Designing a nanobody against flavin reductase

The site on flavin reductase from an Acidimicrobiia bacterium posed a mixed chemical problem. Hydrophobic side chains lay among glutamates and accessible backbone, so a binder had to cover nonpolar surface without leaving polar groups buried and unpaired. All structures and effects on binding described here were computed, and none was measured.

Target sequence: MTVVTSAHGGEASGMTVSAFSSVSMDPPLVLVCLTRGKPTTDLIEGSRRFVVNILAADQQTVSDQFAYLDAEERLFSVAYEQDDTGLPVLDGAVAHLVCRVQRTEEAGDHLIFIGEVESGDVSDGDPLLYYRGAYLG

Starting nanobody: QVQLQESGGGLVQAGGSLRLSCAASGYTVSTYDSGWYRQAPGKEREFVAAILGEGFRNYADSVKGRFTISRDNAKNTVYLQMNSLKPEDTAVYYCAAKYIRRNNEIYWGQGTQVTVSS

Folding the sequences together gives this model.
Amino acid sequence: MTVVTSAHGGEASGMTVSAFSSVSMDPPLVLVCLTRGKPTTDLIEGSRRFVVNILAADQQTVSDQFAYLDAEERLFSVAYEQDDTGLPVLDGAVAHLVCRVQRTEEAGDHLIFIGEVESGDVSDGDPLLYYRGAYLG
Amino acid sequence: QVQLQESGGGLVQAGGSLRLSCAASGYTVSTYDSGWYRQAPGKEREFVAAILGEGFRNYADSVKGRFTISRDNAKNTVYLQMNSLKPEDTAVYYCAAKYIRRNNEIYWGQGTQVTVSS
């Protein structure tokens, strides 16, 4: 499970996203799929930047918060830091990827953001798994 | 120890303005997220606005464009400027603070009443 975070226009938020994939090694590309018209989706469209936060196995509460709280409250509810470019990075994640949007594709009620990975970090720990509507771990 | 003291509540006519203040002690406001919540009688406490430690400002949809959160680091104080007030803004307003690296330590003020009459 991931939380995708972004900031634009003096606002910041994030959204729980299971639709994350690697795309390419050279250049290093990933994709994420977000519902159109959501506050976090709009932040990414505006800034053309996002962070993929790969959640740790003990971060089920964070995953739920970024799915169910109103977008404007979410960052107030969690521990986070700021990356070198000012984007929110969630504390305790097993990895994060700082991305710049290379291309955006419309796909029904979602947008697909293809992002070039500019930096990232990995820490020890097991990732949060989500399968058939349930967290595993 | 973190302590928060709200002030500036009162009675105001619809369409009017009010500025709430939250004086902080026991921490530096620039190292914490600060927020305002409100609670009307018979309702759950709801989020109003936050100013995040890096300076991002988030607002509930119901107040966006009317309310502005700000902080004065020199005075260690957070403000909520409330313009174009409506009767549905009537509530007790609470200041809240959270250290950005901890999600289980939200500190609350005692609250200040805002009453908007029609």
């Amino acid at each position: 499970m991931t939380v995708v975070t972004s900031a634009h226009g003096g606002e910041a938020s994030g959204m729980t996203v299971s639709a994350f994939s690697s795309v390419s090694m050279d250049p290093p590309l990933v994709l994420v799929c977000l519902t159109r018209g959501k506050p976090t989706t709009d932040l990414i469209e505006g800034s053309r930047r996002f962070v993929v936060n790969i959640l740790a196995a003990d971060q089920q509460t964070v995953s739920d918060q970024f799915a169910y709280l109103d977008a404007e409250e979410r960052l107030f509810s969690v521990a986070y830091e700021q990356d070198d470019t000012g984007l929110p990075v969630l504390d305790g994640a097993v990895a994060h990827l700082v991305c710049r949007v290379q291309r955006t594709e419309e796909a029904g009620d979602h947008l697909i953001f293809i992002g070039e990975v500019e930096s990232g970090d990995v820490s020890d720990g097991d990732p949060l798994l989500y399968y058939r509507g349930a967290y595993l771990g | 120890q973190v302590q928060l003291q709200e002030s500036g509540g009162g009675l105001v006519q619809a369409g009017g303005s009010l500025r709430l203040s939250c004086a902080a002690s026991g921490y530096t406001v620039s190292t914490y997220d600060s927020g305002w919540y409100r609670q009307a009688p018979g309702k759950e406490r709801e989020f109003v606005a936050a100013i995040l430690g890096e300076g991002f400002r988030n607002y509930a949809d119901s107040v966006k464009g009317r309310f502005t959160i700000s902080r004065d680091n020199a005075k260690n104080t957070v403000y909520l400027q409330m313009n174009s007030l409506k009767p549905e803004d009537t509530a007790v307003y609470y200041c809240a603070a959270k250290y950005i690296r901890r999600n289980n330590e939200i500190y609350w003020g005692q609250g200040t009443q805002v009453t908007v009459s029609s």

Residues are numbered sequentially along each chain, with no antibody numbering scheme. Initially, the binder's Asp33, Tyr37, Leu52, Ala96 and Lys98 surrounded target Phe76. The CDR2 loop reached target Gly10 through Ala12, while CDR3 ran beside target Tyr80 and Glu81. This design was the first running best, and replacements were kept only when a variant improved on the running best.

1. With isoleucine in place of Ala50 in CDR2 and leucine in place of Arg101 in CDR3, predicted affinity was much lower. Ala50 had only grazed target Phe76, while Arg101 had formed a salt bridge with target Glu81, which leucine cannot do. No reliable complex emerged to show which replacement mattered more.

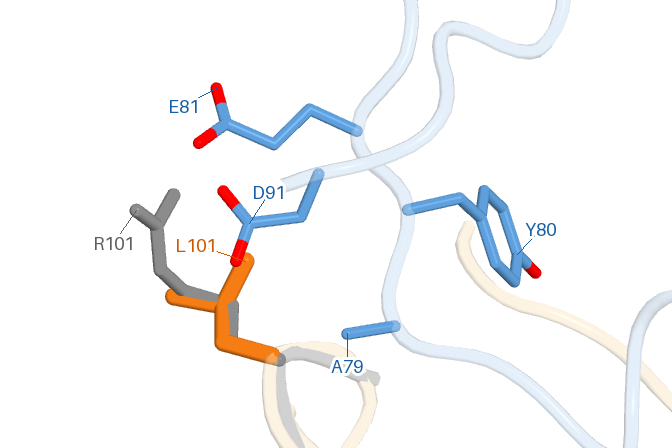
Leucine in place of Arg101 near target Glu81 and Asp91, with the old side chain gray, the new one orange and target residues blue. These views use one predicted model apiece and draw its polar contacts as dashes; the text goes by what most predictions agree on, which may be fewer bonds.

2. Arginine in place of Gly53 and leucine in place of Asn58, both in CDR2, made predicted binding far weaker. Asn58 had hydrogen-bonded to the backbone of target Ala12 and Glu72, a job beyond leucine's side chain. Arginine may also have crowded target Tyr80, but the binder's placement was too uncertain to tell.

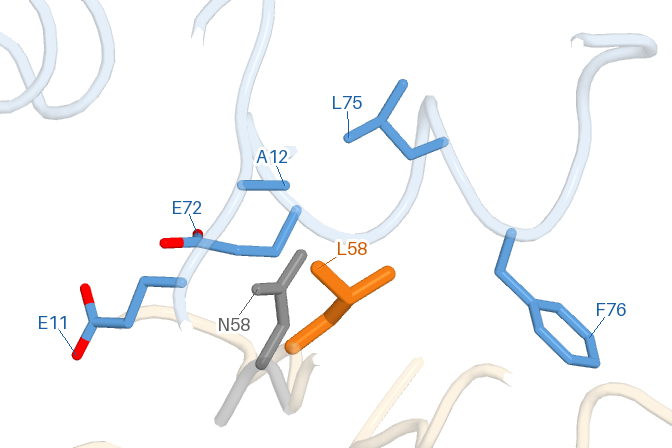
Leucine in place of Asn58, with target Ala12 and Glu72.

3. Lysine in place of Arg57 in CDR2, with glycine in place of Arg101, lowered predicted affinity. Lys57 preserved the backbone hydrogen bond to target Gly10, but the salt bridge to target Glu81 vanished. The binder's Asp33 and Ile100 also lost their hydrogen bonds to target Tyr80, perhaps because glycine loosened CDR3.

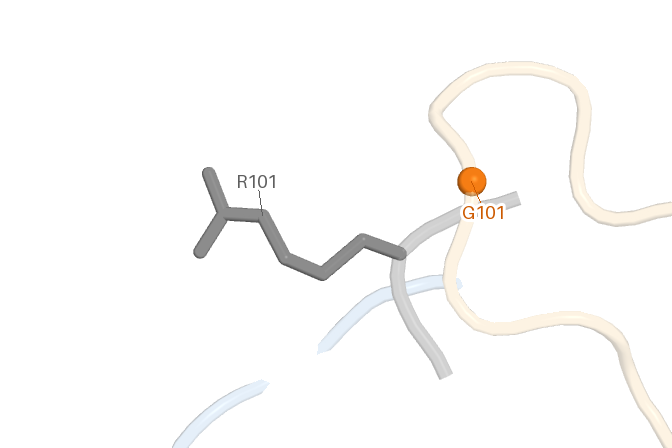
Glycine in place of Arg101, with the old binder laid onto the new pose and no target residue near enough to draw.

4. A variant with glutamate in place of Asp33 in CDR1 and aspartate in place of Glu54 in CDR2 was expected to be a weaker binder. Glu33 still met target Phe76 and Tyr80, and Asp54 still touched target Gln82. However, binder Ile100 lost its backbone bond to Tyr80, suggesting that side-chain length mattered even with charge conserved.

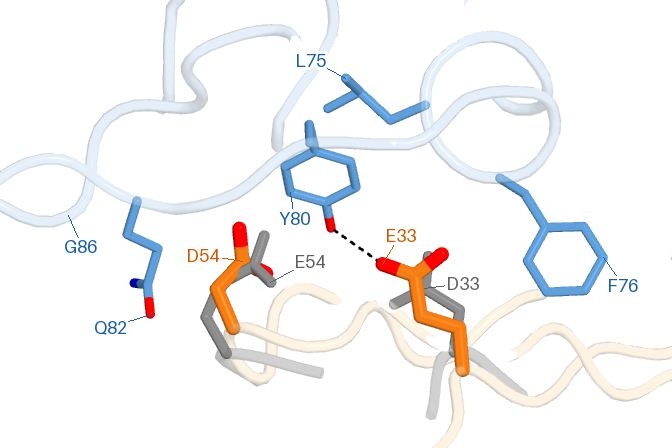
Glutamate in place of Asp33 and aspartate in place of Glu54, near target Phe76, Tyr80 and Gln82.

5. With glycine in place of Asp33 and aspartate in place of Gly53, predicted affinity decreased. Gly33 gave up the hydrogen bond to target Tyr80 and scarcely reached target Phe76. Asp53 only brushed Tyr80, so a carboxylate there apparently could not stand in for the one removed.

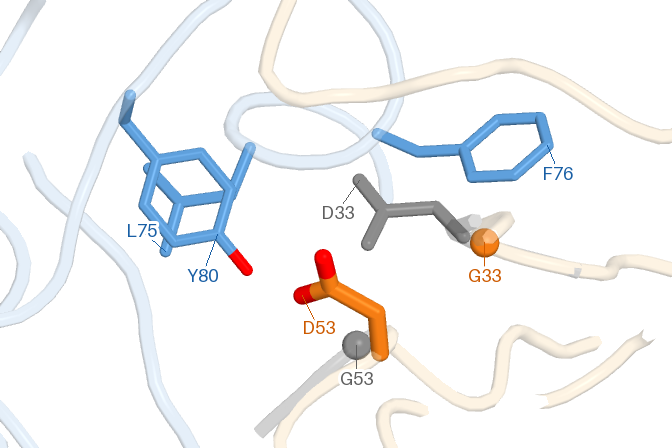
Glycine in place of Asp33 and aspartate in place of Gly53, beside target Phe76 and Tyr80.

6. Glutamine in place of Leu52 and threonine in place of Asn58, both in CDR2, gave weaker predicted binding. Gln52 retained leucine's contacts with target Leu75 and Phe76 and added hydrogen bonds to their backbone. Thr58 held on to target Glu72 but lost the bond to target Ala12, which may have outweighed those gains.

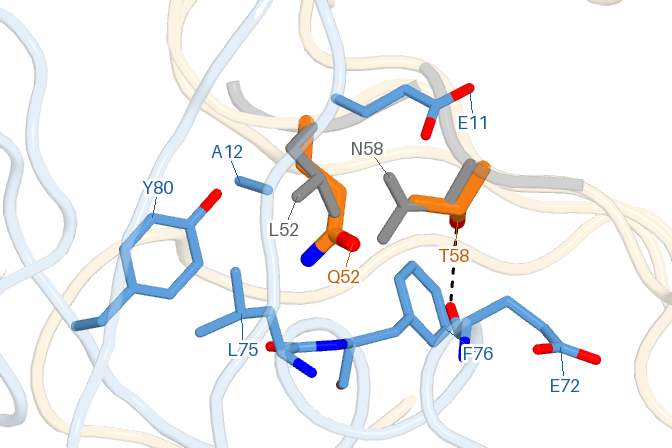
Glutamine in place of Leu52 and threonine in place of Asn58, with target Ala12, Glu72, Leu75 and Phe76.

7. Leucine in place of both Asp33 and CDR3's Ala96 sharply decreased predicted affinity. Both original residues had rested against target Phe76, and Asp33 had hydrogen-bonded to target Tyr80. Crowding and loss of that bond were plausible causes, though there was no trustworthy structure to inspect.

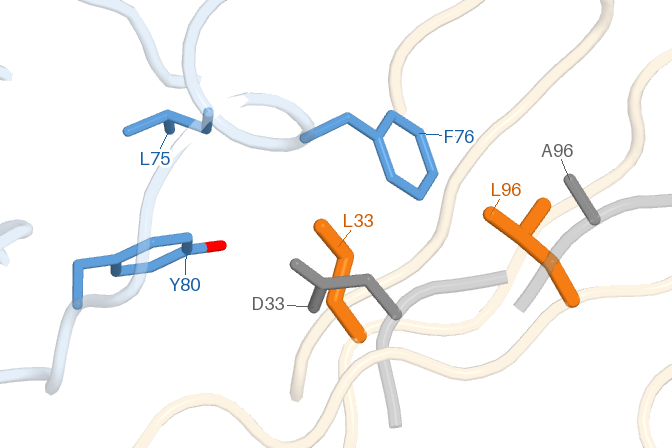
Leucines in place of Asp33 and Ala96, near target Phe76 and Tyr80.

8. With methionine in place of Leu52 and arginine in place of Phe56 in CDR2, predicted binding was much weaker. Leu52 had touched target Leu75 and Phe76, and Phe56 had covered target Ala7 and Gly10 through Ala12. The complex could not be modelled confidently, but a charged group probably suited that patch poorly, despite target Glu11.

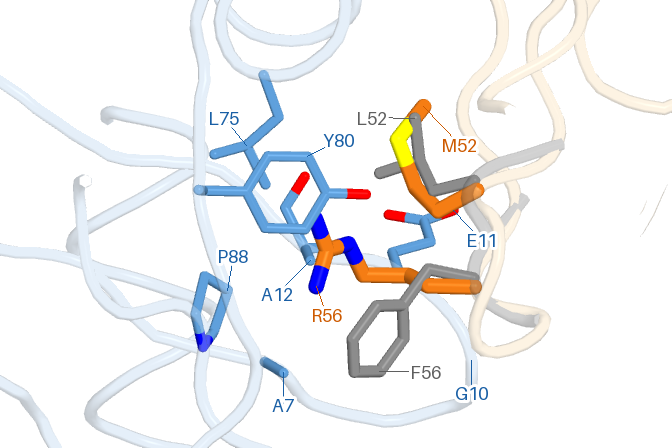
Arginine in place of Phe56 and methionine in place of Leu52, laid onto the earlier pose near target Glu11, Ala12 and Leu75.

9. With glutamine in place of both Leu52 and CDR3's Ile100, predicted affinity increased, and this became the running best. Gln52 lay against target Leu75 and Phe76 as leucine had, while hydrogen-bonding to their backbone and to target Tyr80. Gln100 kept isoleucine's backbone pairing with Tyr80. The new bonds offered a likely explanation, but variant 6 showed that Gln52 did not guarantee a gain.

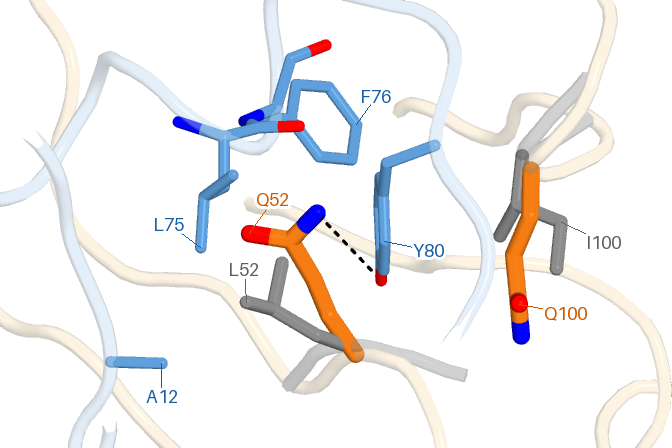
Glutamines in place of Leu52 and Ile100, with target Leu75, Phe76 and Tyr80.

10. Tyrosine in place of Asp33 and tryptophan in place of Glu54 left predicted affinity far lower. Asp33 had fitted against target Phe76 and Tyr80, and the backbone of Glu54 had bonded to target Gln82. The large rings may not have fitted, although no dependable binding arrangement was found to confirm this.

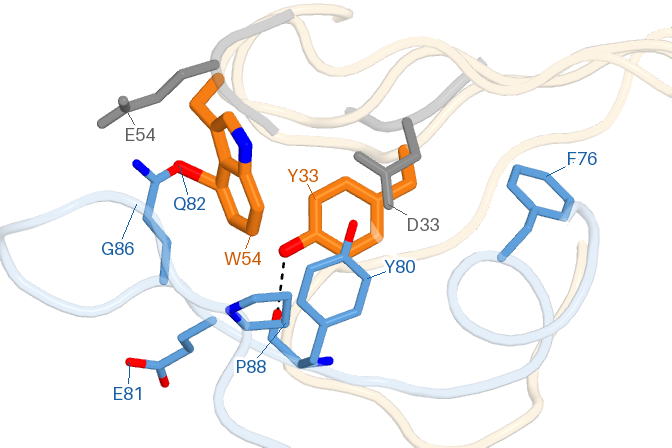
Tyrosine in place of Asp33 and tryptophan in place of Glu54, near target Phe76, Tyr80 and Gln82.

11. Carrying glutamine in place of CDR1's Gly35, lysine in place of Gln52 and valine in place of Phe56, the next variant was expected to be a much weaker binder. Its position on the target was unresolved. Possible causes included added bulk beside target Phe76, disrupted hydrogen bonding at binder position 52, and loss of the ring that had spanned target Ala12, Leu75 and Tyr80.

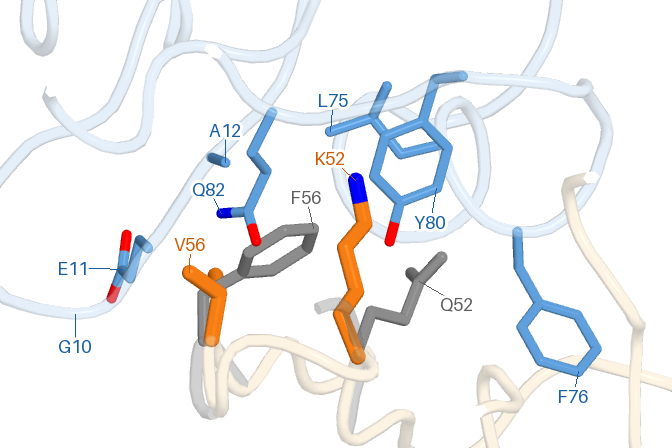
Valine in place of Phe56 and lysine in place of Gln52, laid onto the earlier pose beside target Ala12, Leu75 and Tyr80.

12. Leucine in place of Asp33 and phenylalanine in place of Gln52 greatly weakened predicted binding. Leu33 touched target Phe76, and Phe52 touched target Leu75 and Tyr80, but their predecessors' hydrogen bonds were gone. So were the bonds from the CDR2 backbone to target Tyr80 and Gln82. Nonpolar contact seemed a poor substitute for this network.

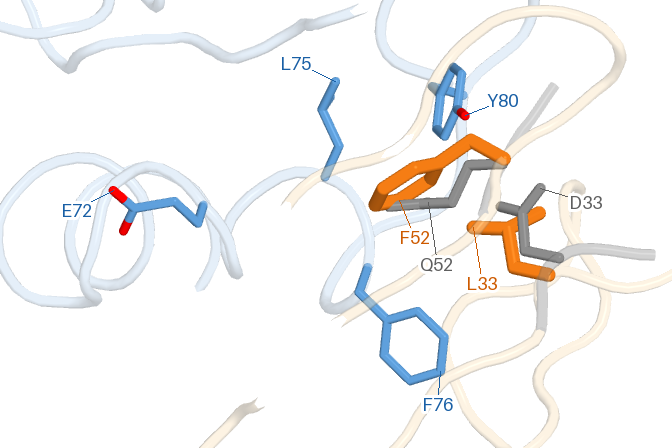
Phenylalanine in place of Gln52 and leucine in place of Asp33, with target Leu75, Phe76 and Tyr80.

13. Glutamine in place of Glu54 and isoleucine in place of Tyr59, both in CDR2, gave higher predicted affinity and were carried forward. Gln54 kept the backbone bond to target Gln82 and now also nestled against it. Binder position 59 remained marginal to target Glu72. Removing a negative charge near an acidic surface may have helped, though neither replacement was tested alone.

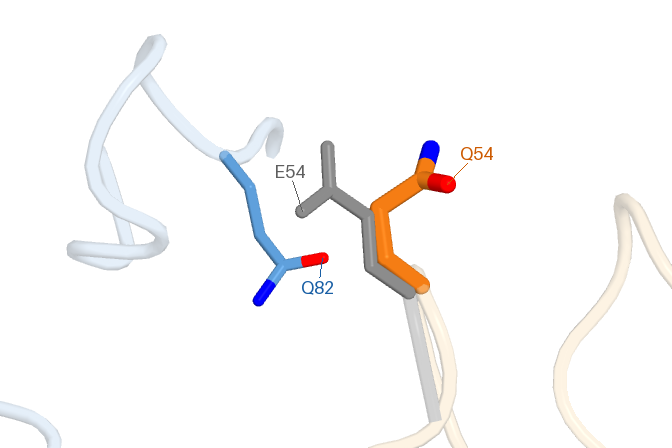
Glutamine in place of Glu54, beside target Gln82.

14. With leucine in place of both Gln52 and Phe56, predicted affinity decreased steeply. Leu52 lacked glutamine's hydrogen bonds to target Leu75 and Tyr80. Leu56 reached only target Gly10 and Glu11, whereas the ring had extended to Leu75, Tyr80 and Gln82. Binder Gly53 also lost its backbone bond to Tyr80, suggesting a less securely seated CDR2.

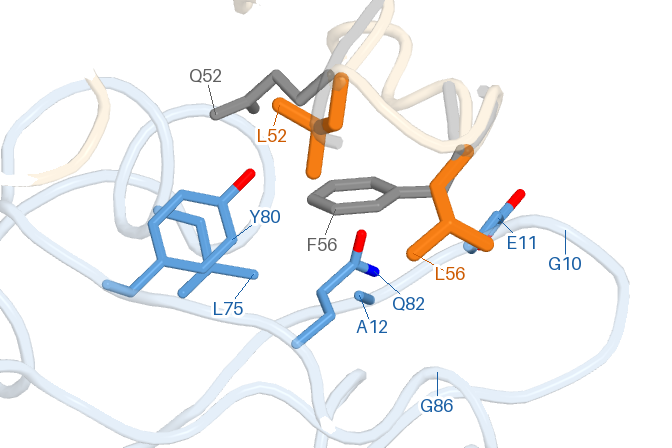
Leucines in place of Phe56 and Gln52, near target Gly10, Glu11, Leu75 and Tyr80.

15. Valine in place of CDR1's Ser34, tyrosine in place of Gln54 and lysine in place of Arg57 made predicted binding weaker. Val34 and Lys57 kept the earlier contacts. Tyr54 spread across target Tyr80 through Gln82 but lost the backbone bond to Gln82. Bonds from binder Gln52 to target Leu75 and binder Gly53 to target Tyr80 also disappeared, perhaps because the loop shifted.

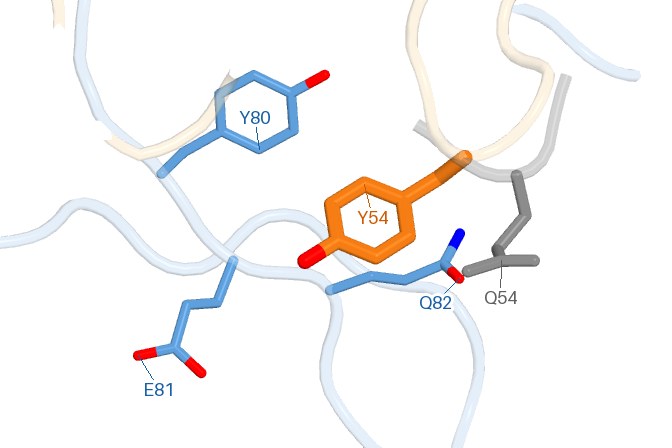
Tyrosine in place of Gln54, with target Tyr80, Glu81 and Gln82.

16. With glycine in place of Ser34, phenylalanine in place of Ile59 and threonine in place of CDR3's Asn103, predicted binding was stronger, giving a new running best. These positions hardly met the target before or after, so their own contacts did not explain the gain. Elsewhere, binder Gln100 added a hydrogen bond to the backbone of target Tyr80, and binder Arg101 gained a salt bridge with target Asp91. Binder Asn58 lost its bond to target Glu72. The benefit may have been indirect, through loop positioning.

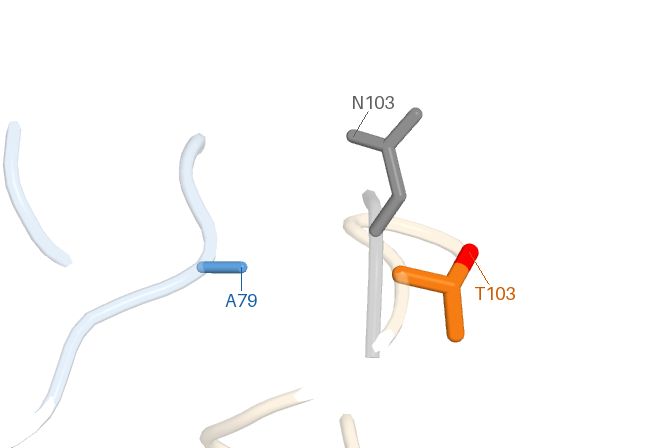
Threonine in place of Asn103, near target Ala79.

17. Asparagine in place of Gly35, tryptophan in place of Phe56 and threonine in place of Phe59 produced much lower predicted affinity. Trp56 covered more of the target, adding Ala7, Gly10 and Pro88, while Thr59 made no lasting contact. Asn35 pressed against target Phe76, and the binder's framework Tyr37 lost its hold on target Glu73 and Phe76. That loss possibly cost more than the larger ring supplied.

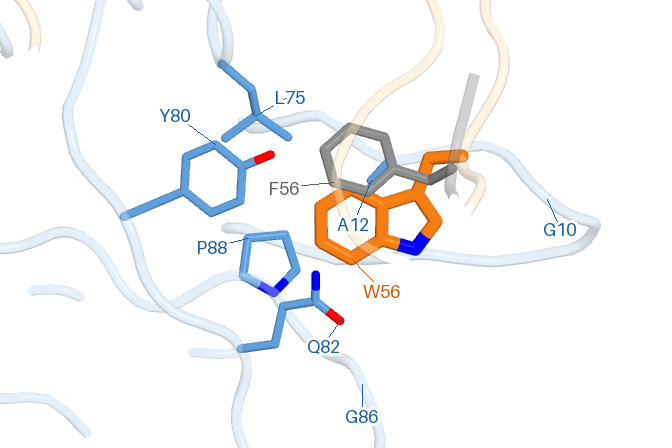
Tryptophan in place of Phe56, among target Ala12, Leu75, Tyr80 and Pro88.

18. With lysine in place of Gly35 and aspartate in place of Phe56, the nanobody was expected to be a far weaker binder. No convincing complex was obtained. Lysine added bulk and charge near target Phe76, and aspartate replaced the ring covering target Ala12, Leu75 and Tyr80, so both were plausibly costly to bury.

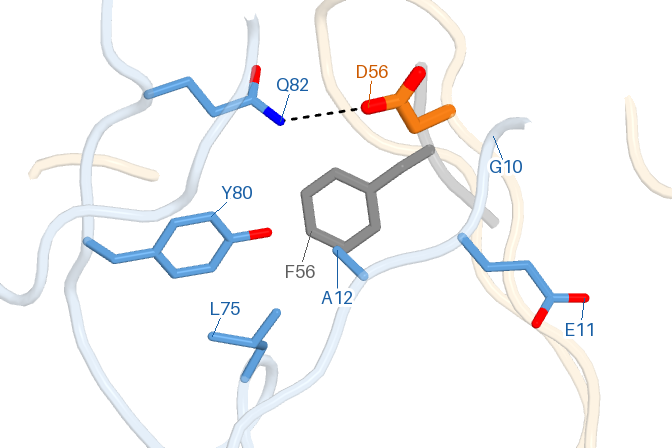
Aspartate in place of Phe56, near target Glu11, Ala12, Leu75 and Tyr80.

Variant 16 was the best overall, with much higher predicted affinity than the start. It carried Gly34, Gln52, Gln54, Phe59, Gln100 and Thr103.

Final sequence: QVQLQESGGGLVQAGGSLRLSCAASGYTVSTYDGGWYRQAPGKEREFVAAIQGQGFRNFADSVKGRFTISRDNAKNTVYLQMNSLKPEDTAVYYCAAKYQRRTNEIYWGQGTQVTVSS

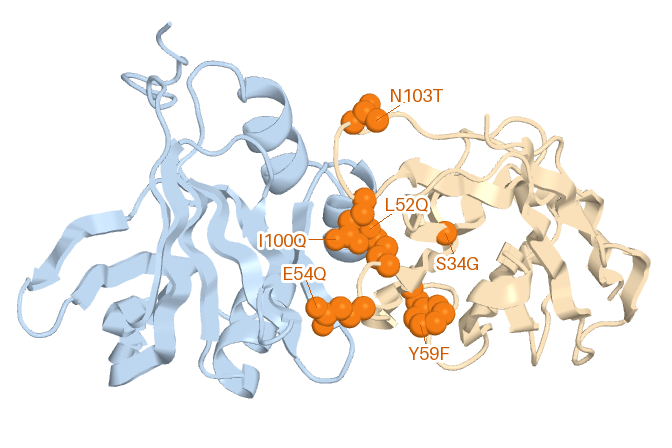
The final complex, with the target pale blue, the binder pale orange and side chains that differ from the start as orange spheres.

For this target, the predictions favored a binder that enclosed target Phe76 and Tyr80 while satisfying the polar groups around them. On the binder, that meant a short hydrogen-bonding Asp33, amides at 52, 54 and 58, and Phe56 bridging neighboring target segments. Framework Tyr37 held target Glu73 and Phe76. In CDR3, Gln100 paired with the target backbone and positively charged Arg101 met target Glu81 and Asp91.

The predictions disfavored variants that enlarged binder positions 35, 50, 53 or 96, replaced Asp33, Phe56 or Arg101, or traded hydrogen-bonding side chains for hydrophobic ones. Because replacements always came in combination, these preferences remained inferences about each position. Extra contact generally did not raise predicted affinity when it came at the expense of the existing hydrogen-bond network.